Q: What is the target?

A: It is a YbaB/EbfC DNA-binding family protein from Streptosporangiaceae, possibly just one domain of it.

Q: Where is the binding site, given these starting sequences?

Target: MSVSTDDSDQLRSLSSWLEPEPELRGRVGAVERDPAPGTLGPVTEALQIALGSGGAVAALSGVVVAWLGSRPGDVTVKLVRGEDQIEVSAGRVRSLDAGKLVDLTAEIAKVLEDPDDR

Starting design, a 65-residue minibinder: SYDLTPEEMEKKREFLIRQFGKSSPKLAEELKKAKTPKELFDAYFKYLFGKSPKLFERFKKLFLN

Backbone model:
Amino acid sequence: MSVSTDDSDQLRSLSSWLEPEPELRGRVGAVERDPAPGTLGPVTEALQIALGSGGAVAALSGVVVAWLGSRPGDVTVKLVRGEDQIEVSAGRVRSLDAGKLVDLTAEIAKVLEDPDDR
Amino acid sequence: SYDLTPEEMEKKREFLIRQFGKSSPKLAEELKKAKTPKELFDAYFKYLFGKSPKLFERFKKLFLN
Repeated sequence: MSVSTDDSDQLRSLSSWLEPEPELRGRVGAVERDPAPGTLGPVTEALQIALGSGGAVAALSGVVVAWLGSRPGDVTVKLVRGEDQIEVSAGRVRSLDAGKLVDLTAEIAKVLEDPDDR
Repeated sequence: SYDLTPEEMEKKREFLIRQFGKSSPKLAEELKKAKTPKELFDAYFKYLFGKSPKLFERFKKLFLN
């Protein structure tokens, strides 16, 4: 599955939150494009994440929501698995109470689950 | 705030058990035991974040008082 943002510089920050998670460690790769002339190096366009278990799905869902809630600005994350996708903004996350956060994290987890495991 | 009627709480319990109970029978047991919306949500958030104490503390600071 893939994760992207409307601010690609934020993907390195998100990756730094994903890598310590036991269920995700070693499962996160960067998708990069070649630097254009006059740039300082590759630009991260997306993260590729291998989801092998329901634990990894839960961990990814939690990290994304916590990360969005910690953003001072407004950034949008797009999560894609197969034909399913969801976009979530930091502004939306910061406005939710506990009950609505349960609904959001469950919605994200449903998008990320293998259709055959549903 | 945990503004759920008893009916809304039961619907949310059933939804979470259906969504996560197959992958985590332990979570399903905790969801069945919960007597209040706070207990229900605490069980779910512990499952979601409980493998990473740092992440759980960050989440609590950001969204729970």

A: The site is mostly helical. One target stretch, from Gly54 to Ser70, is rich in glycine and alanine, and another presents Leu101, Val102, Thr105 and Ala106. Trp17 and the charged Glu21, Glu23 and Asp103 also take part. The binder meets them with helices 1, 3 and 4 and a loop. All structures and binding outcomes here come from a prediction model, not from measurement.

Q: The working design is the best so far, initially the starting one. How does p.Phe20Trp + p.Arg58Leu, in binder helices 1 and 4, compare with it?

A: It ranks about the same and is not kept. Phe20 rests on the target's Ala106 and Ala109, whereas the larger tryptophan reaches Val57, Ala58 and Ala109. Leu58 lies against the target's Trp17, as arginine does, which suggests that this contact needs no positive charge.

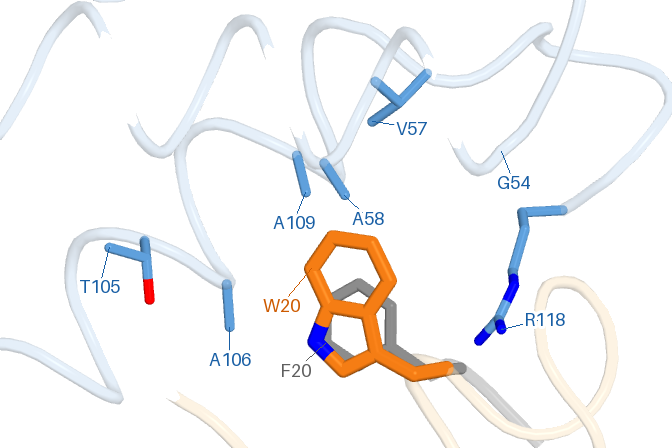
The p.Phe20Trp replacement near target Val57, Ala58, Ala106 and Ala109, with the old side chain gray, the new one orange and target residues blue. The close-ups each come from a single predicted structure, whose polar contacts are dashed; the description keeps to bonds found in a majority of the models.

Q: What about p.Phe49Tyr + p.Ser52Phe, in helix 3 and the following loop?

A: This candidate is a far poorer predicted binder. In the working design, Phe49 covers the target's Gly62 and Ser52 hydrogen-bonds to its Glu21. The candidate cannot be placed reliably on the target. An added hydroxyl against a nonpolar surface, or a bulky ring replacing a small hydrogen-bond donor, could be responsible.

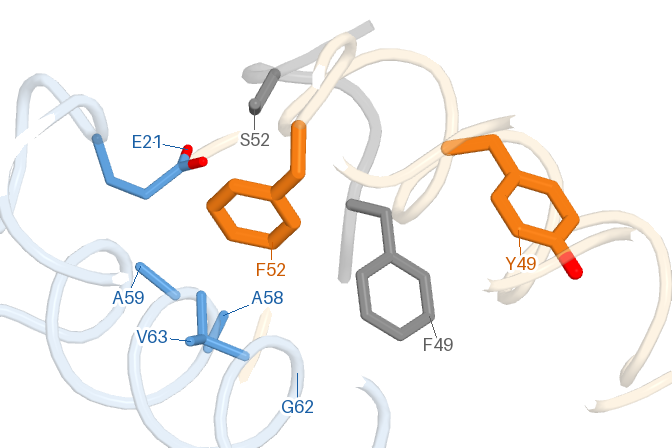
The p.Phe49Tyr + p.Ser52Phe replacements, with target Glu21, Gly62 and Val63.

Q: How does p.Gln19Thr, in helix 1, fare?

A: The ranking hardly moves, and glutamine stays. Gln19 leans on the target's Lys110, while the shorter threonine only grazes Lys110 and Glu113. That packing seems to contribute little.

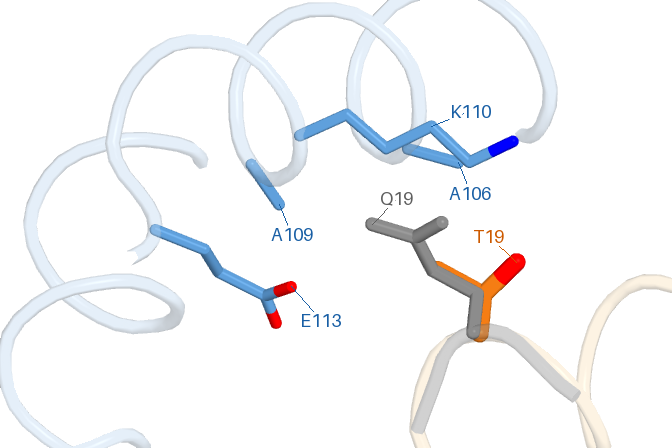
The p.Gln19Thr replacement, with target Lys110 and Glu113.

Q: And p.Phe15Met, a turn earlier in that helix?

A: It ranks higher and becomes the working design. Both side chains sit on the target's Ala106, and the binder's Phe59 loses contact with target Leu101, so the contacts do not account for the gain. Flexible methionine may simply fit the small alanine more comfortably than a rigid ring.

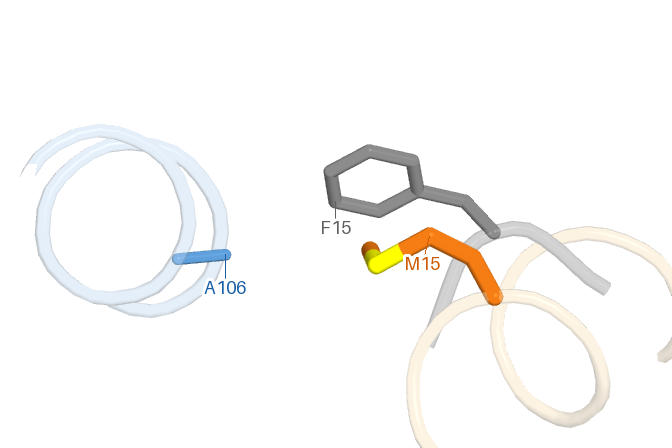
The p.Phe15Met replacement, with target Ala106.

Q: With Met15 in place, what does p.Gln19Asn + p.Leu62Glu do?

A: The pair is predicted to destabilize the complex and is dropped. Asn19, like glutamine in this design, only skims the target around Lys110. In helix 4, Leu62 touches the target's Ala66, Gly69 and Ser70, and glutamate retains just Gly69 and Ser70. A charge on this uncharged patch may be costly, though the asparagine could also contribute.

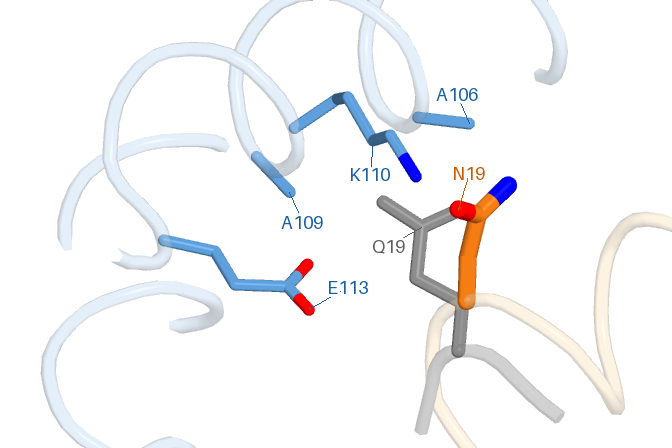
The p.Gln19Asn replacement, with target Ala106, Lys110 and Glu113.

Q: What happens with p.Lys22Glu + p.Ser23Thr, also in helix 1?

A: It ranks level with the working design, which stands. Lys22 only brushes the target's Asp117 and Arg118, and glutamate finds no lasting partner. Thr23 settles on the target's Gly54, which serine scarcely reaches, but brings no evident net benefit.

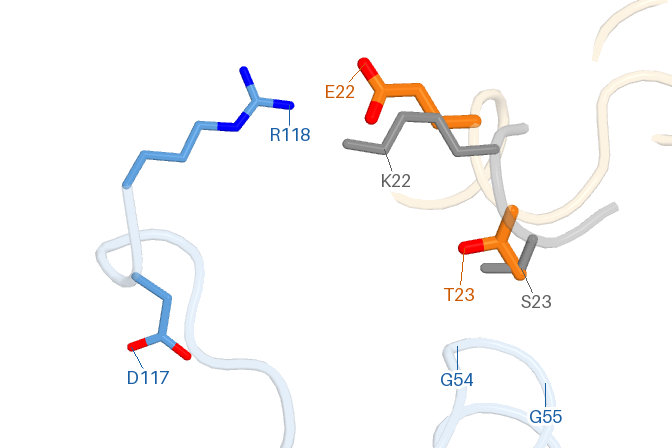
The p.Lys22Glu + p.Ser23Thr replacements, with target Gly54, Asp117 and Arg118.

Q: How about p.Phe20Met?

A: It ranks far lower. Methionine leaves the target's Ala106 and Ala109 for Ala58, and the binder's Phe45 loses its hold on target Ala98 and Leu101. Since tryptophan is tolerated at position 20 in a paired replacement, a broad aromatic ring is probably what covers these small alanines best.

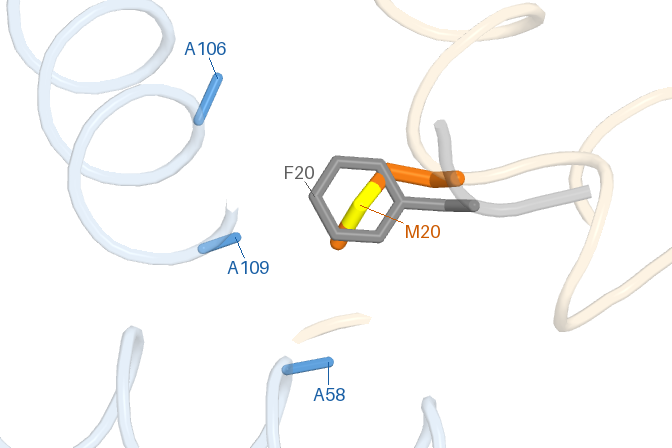
The p.Phe20Met replacement, with target Ala58, Ala106 and Ala109.

Q: Does p.Tyr47Phe, in helix 3, change anything?

A: Predicted binding is essentially unchanged, and tyrosine is retained. Either ring lies on the target's Ala58, so the hydroxyl appears dispensable.

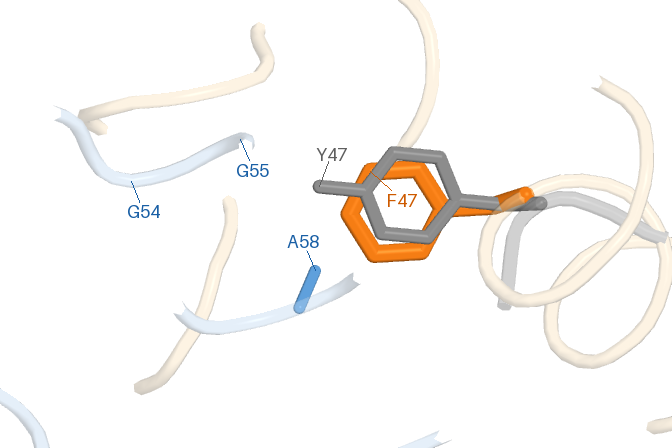
The p.Tyr47Phe replacement, with target Gly54, Gly55 and Ala58.

Q: What is the result of p.Leu16Arg, in helix 1?

A: It is predicted to destabilize the complex greatly. Leu16 makes a hydrophobic contact with the target's Val102, and with arginine no dependable bound arrangement emerges. The target's acidic Asp103 is nearby, but forcing a long, charged side chain against valine likely costs more than any attraction repays.

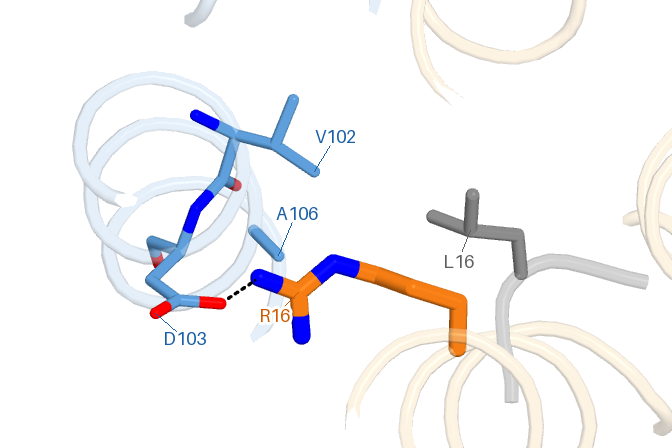
The p.Leu16Arg replacement, with target Val102, Asp103 and Ala106.

Q: And p.Leu55Ile, in helix 4?

A: This one ranks neither better nor worse, so leucine stays. Leu55 touches the target's Glu21 and Val63, and isoleucine keeps Val63 while trading Glu21 for Trp17. Either hydrophobic shape seems to serve.

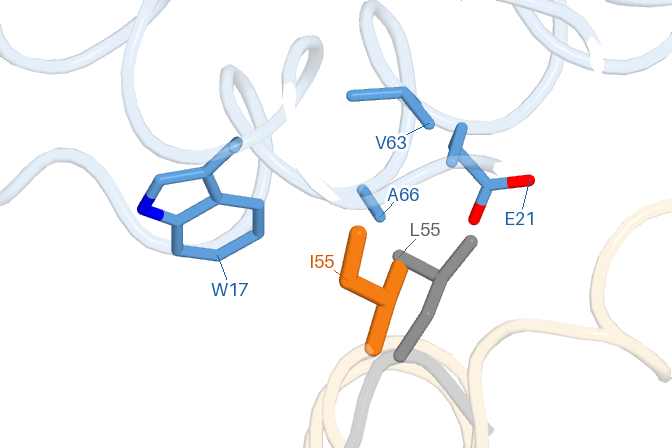
The p.Leu55Ile replacement, with target Trp17, Glu21 and Val63.

Q: Where does p.Leu48Phe + p.Arg58Glu, in helices 3 and 4, land?

A: It ranks worse. Leu48 fits against the target's Ala58, Gly62 and Thr105. Phenylalanine gives up Gly62 and adds Ser61 and Ala109, while the binder's Met15 comes off target Ala106, so the ring may push the partners out of register. Glu58 still touches the target's Trp17, but a negative charge suits an aromatic face less than arginine does. Either replacement could carry the cost.

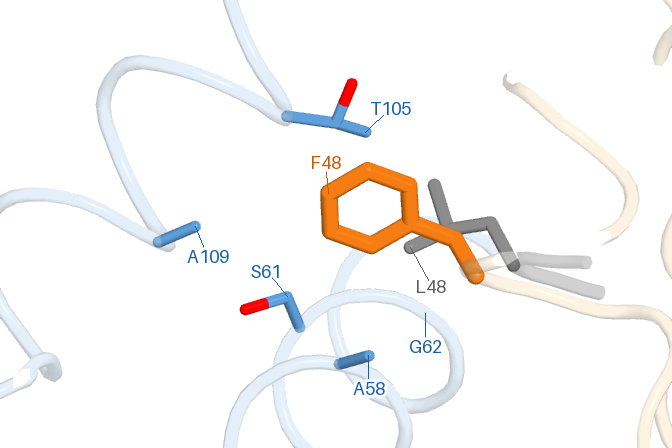
The p.Leu48Phe replacement, with target Ala58, Ser61, Gly62, Thr105 and Ala109.

Q: What about p.Phe41Ile + p.Leu62Gln, in the same two helices?

A: It is a far better predicted binder, and both replacements enter the working design. Ile41 keeps phenylalanine's contacts with the target's Ala98 and Val102 but not Gly99. Gln62 exchanges leucine's packing for a hydrogen bond to the backbone of target Gly69. Its neutral amide can donate to a backbone carbonyl, which the charged glutamate tried earlier cannot. The binder's Leu55 and Phe59 also gain target Ala66, and its Phe63 gains Gly69. Helix 4 may be seating better, but the credit cannot be divided between the replacements.

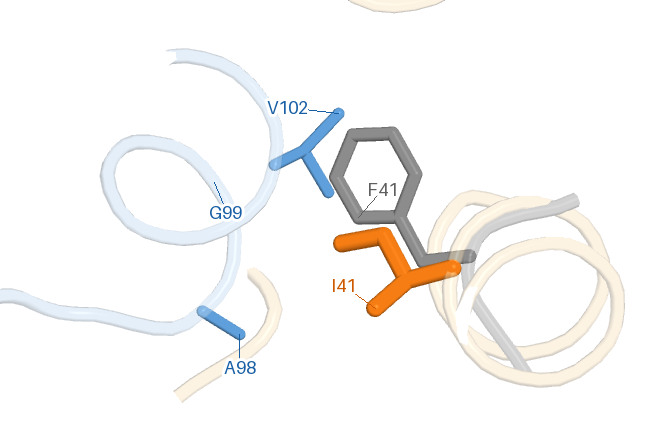
The p.Phe41Ile replacement, with target Ala98, Gly99 and Val102.

Q: Building on that, how does p.Ser23Glu + p.Gly50Ala do?

A: The pair is predicted to stabilize the complex and is carried forward. The binder's Glu23 rests on target Gly54, where serine now has no persistent contact. Threonine reaches Gly54 too without a gain, so that contact alone is a weak explanation. Position 50 stays off the target with either residue, though alanine might stiffen the binder's loop.

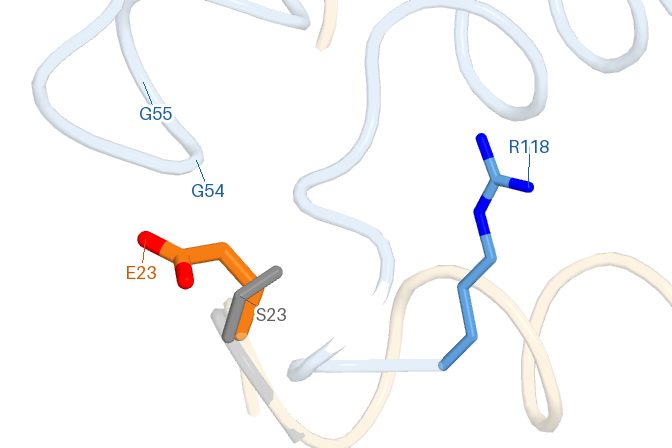
The p.Ser23Glu replacement, with target Gly54, Gly55 and Arg118.

Q: What comes of p.Phe45Tyr + p.Gln62Leu, which changes helix 3 and restores leucine in helix 4?

A: It ranks lower and is set aside. Phe45 lies on the target's Leu101 and Val102. Tyrosine leaves Leu101 and hydrogen-bonds to the backbone at Ala98 and Val102. Leu62 recovers its old packing but cannot bond to the backbone of target Gly69. The result is consistent with that bond being useful, although a hydroxyl in the hydrophobic patch could equally be the problem.

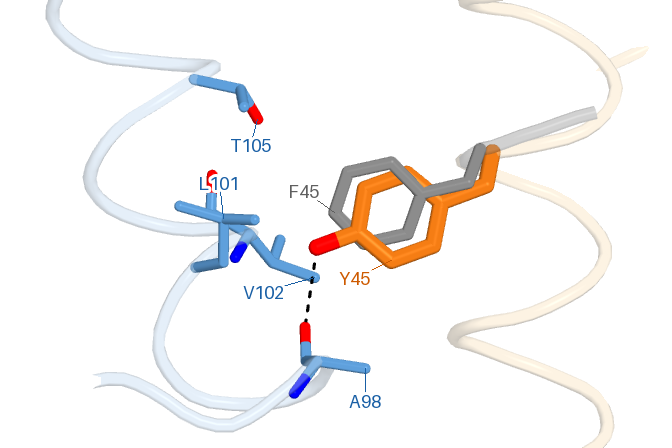
The p.Phe45Tyr replacement, with target Ala98, Leu101 and Val102.

Q: How does p.Phe49Ala + p.Ser52Asn compare?

A: It ranks much worse. Phe49 spans the target's Gly62 and Ala66, and alanine holds neither. Asn52 preserves serine's hydrogen bond to target Glu21, so the missing ring is the likelier cause, though it is not tested alone. The binder also shifts, and its Tyr44 loses a hydrogen bond to target Thr105.

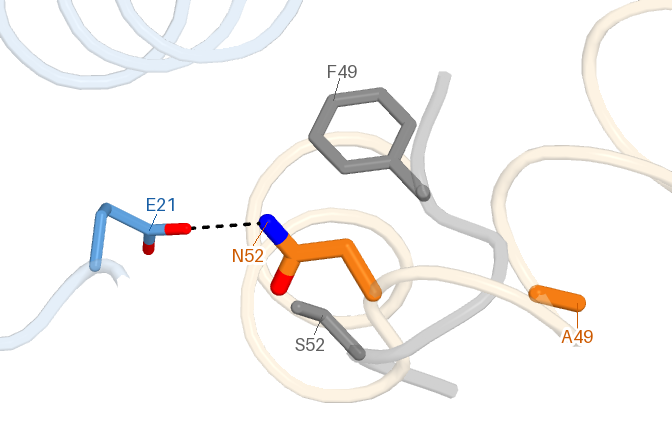
The p.Phe49Ala + p.Ser52Asn replacements near target Glu21, with the old binder laid onto the new pose.

Q: And p.Arg58Glu + p.Phe63Val, both in helix 4?

A: This is a poorer predicted binder. Glu58 loses arginine's contact with the target's Trp17. Val63 still meets the target's Gly69 and Leu101 but falls short of Val93, which phenylalanine reaches, and the binder's Gln62 loses its backbone bond. Both candidates containing Glu58 rank lower, which casts suspicion on it without isolating it.

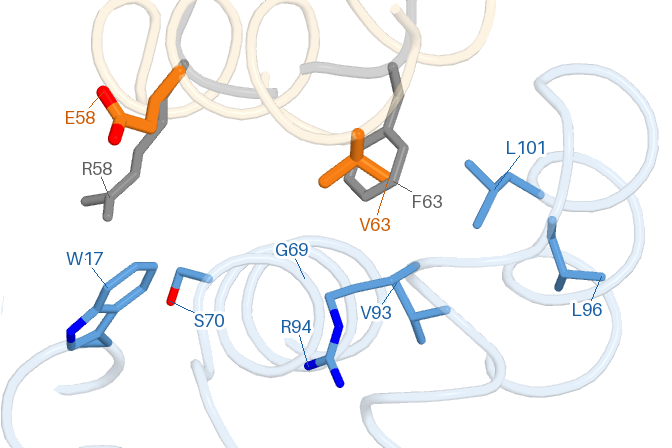
The p.Arg58Glu + p.Phe63Val replacements, with target Trp17, Gly69, Val93 and Leu101.

Q: What does p.Phe59Leu do in that helix?

A: It is predicted to destabilize the complex. Phe59 sits on the target's Ala66, whereas leucine turns to Leu101. The binder's Leu55 also loses target Ala66, and its Phe63 loses Gly69, suggesting that the ring helps hold helix 4 against this stretch.

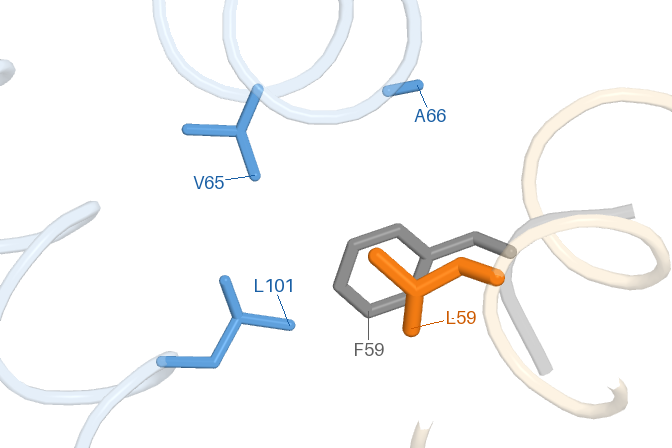
The p.Phe59Leu replacement, with target Val65, Ala66 and Leu101.

Q: How does p.Ser1Thr + p.Phe63Tyr, near opposite ends of the binder, turn out?

A: It ranks below the working design. Thr1 rests on the target's Asp97, which serine only grazes. Tyr63 keeps the target's Val93 and Leu101 and hydrogen-bonds to the Val93 backbone, but loses Gly69. The new bond may not repay the cost of burying a hydroxyl, although the threonine's share is unknown.

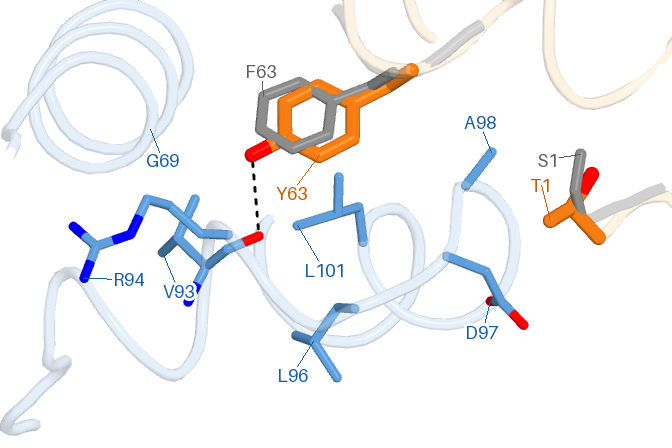
The p.Ser1Thr + p.Phe63Tyr replacements, with target Gly69, Val93, Asp97 and Leu101.

Q: Which design is best overall?

A: The one carrying p.Phe15Met + p.Ser23Glu + p.Phe41Ile + p.Gly50Ala + p.Leu62Gln. It ranks far higher than the start, and its interface is predicted with confidence.

Its sequence is: SYDLTPEEMEKKREMLIRQFGKESPKLAEELKKAKTPKELIDAYFKYLFAKSPKLFERFKKQFLN

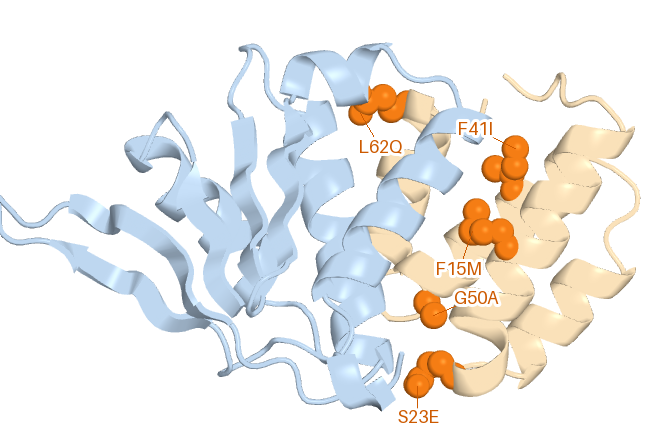
The final complex, with the target pale blue, the binder pale orange and side chains that differ from the start as orange spheres.

Q: What does this target want from a binder?

A: The predictions favor hydrophobic cover for its small side chains. The clearest cases are binder Leu16 on target Val102, an aromatic ring at binder position 20 near target Ala109, and binder Phe59 on target Ala66. Methionine is preferred to phenylalanine at binder position 15. Paired replacements also point to keeping the binder's Phe45, Leu48, Phe49 and Phe63, and to combining Ile41 with Gln62, and Glu23 with Ala50.

Polar contacts accompany this packing in the best model. Binder Lys12 and Lys51 form salt bridges with target Asp103 and Glu23, respectively, while binder Tyr44, Ser52 and Gln62 hydrogen-bond to target Thr105, Glu21 and the Gly69 backbone. Binder positions 19, 47 and 55 tolerate the modest changes tried alone.

The predictions argue against arginine at binder position 16 and against giving up the rings at 20 or 59. Less certainly, they disfavor alanine at 49, glutamate at 58 or 62, and tyrosine at 45, 49 or 63, even where its hydroxyl finds a hydrogen bond.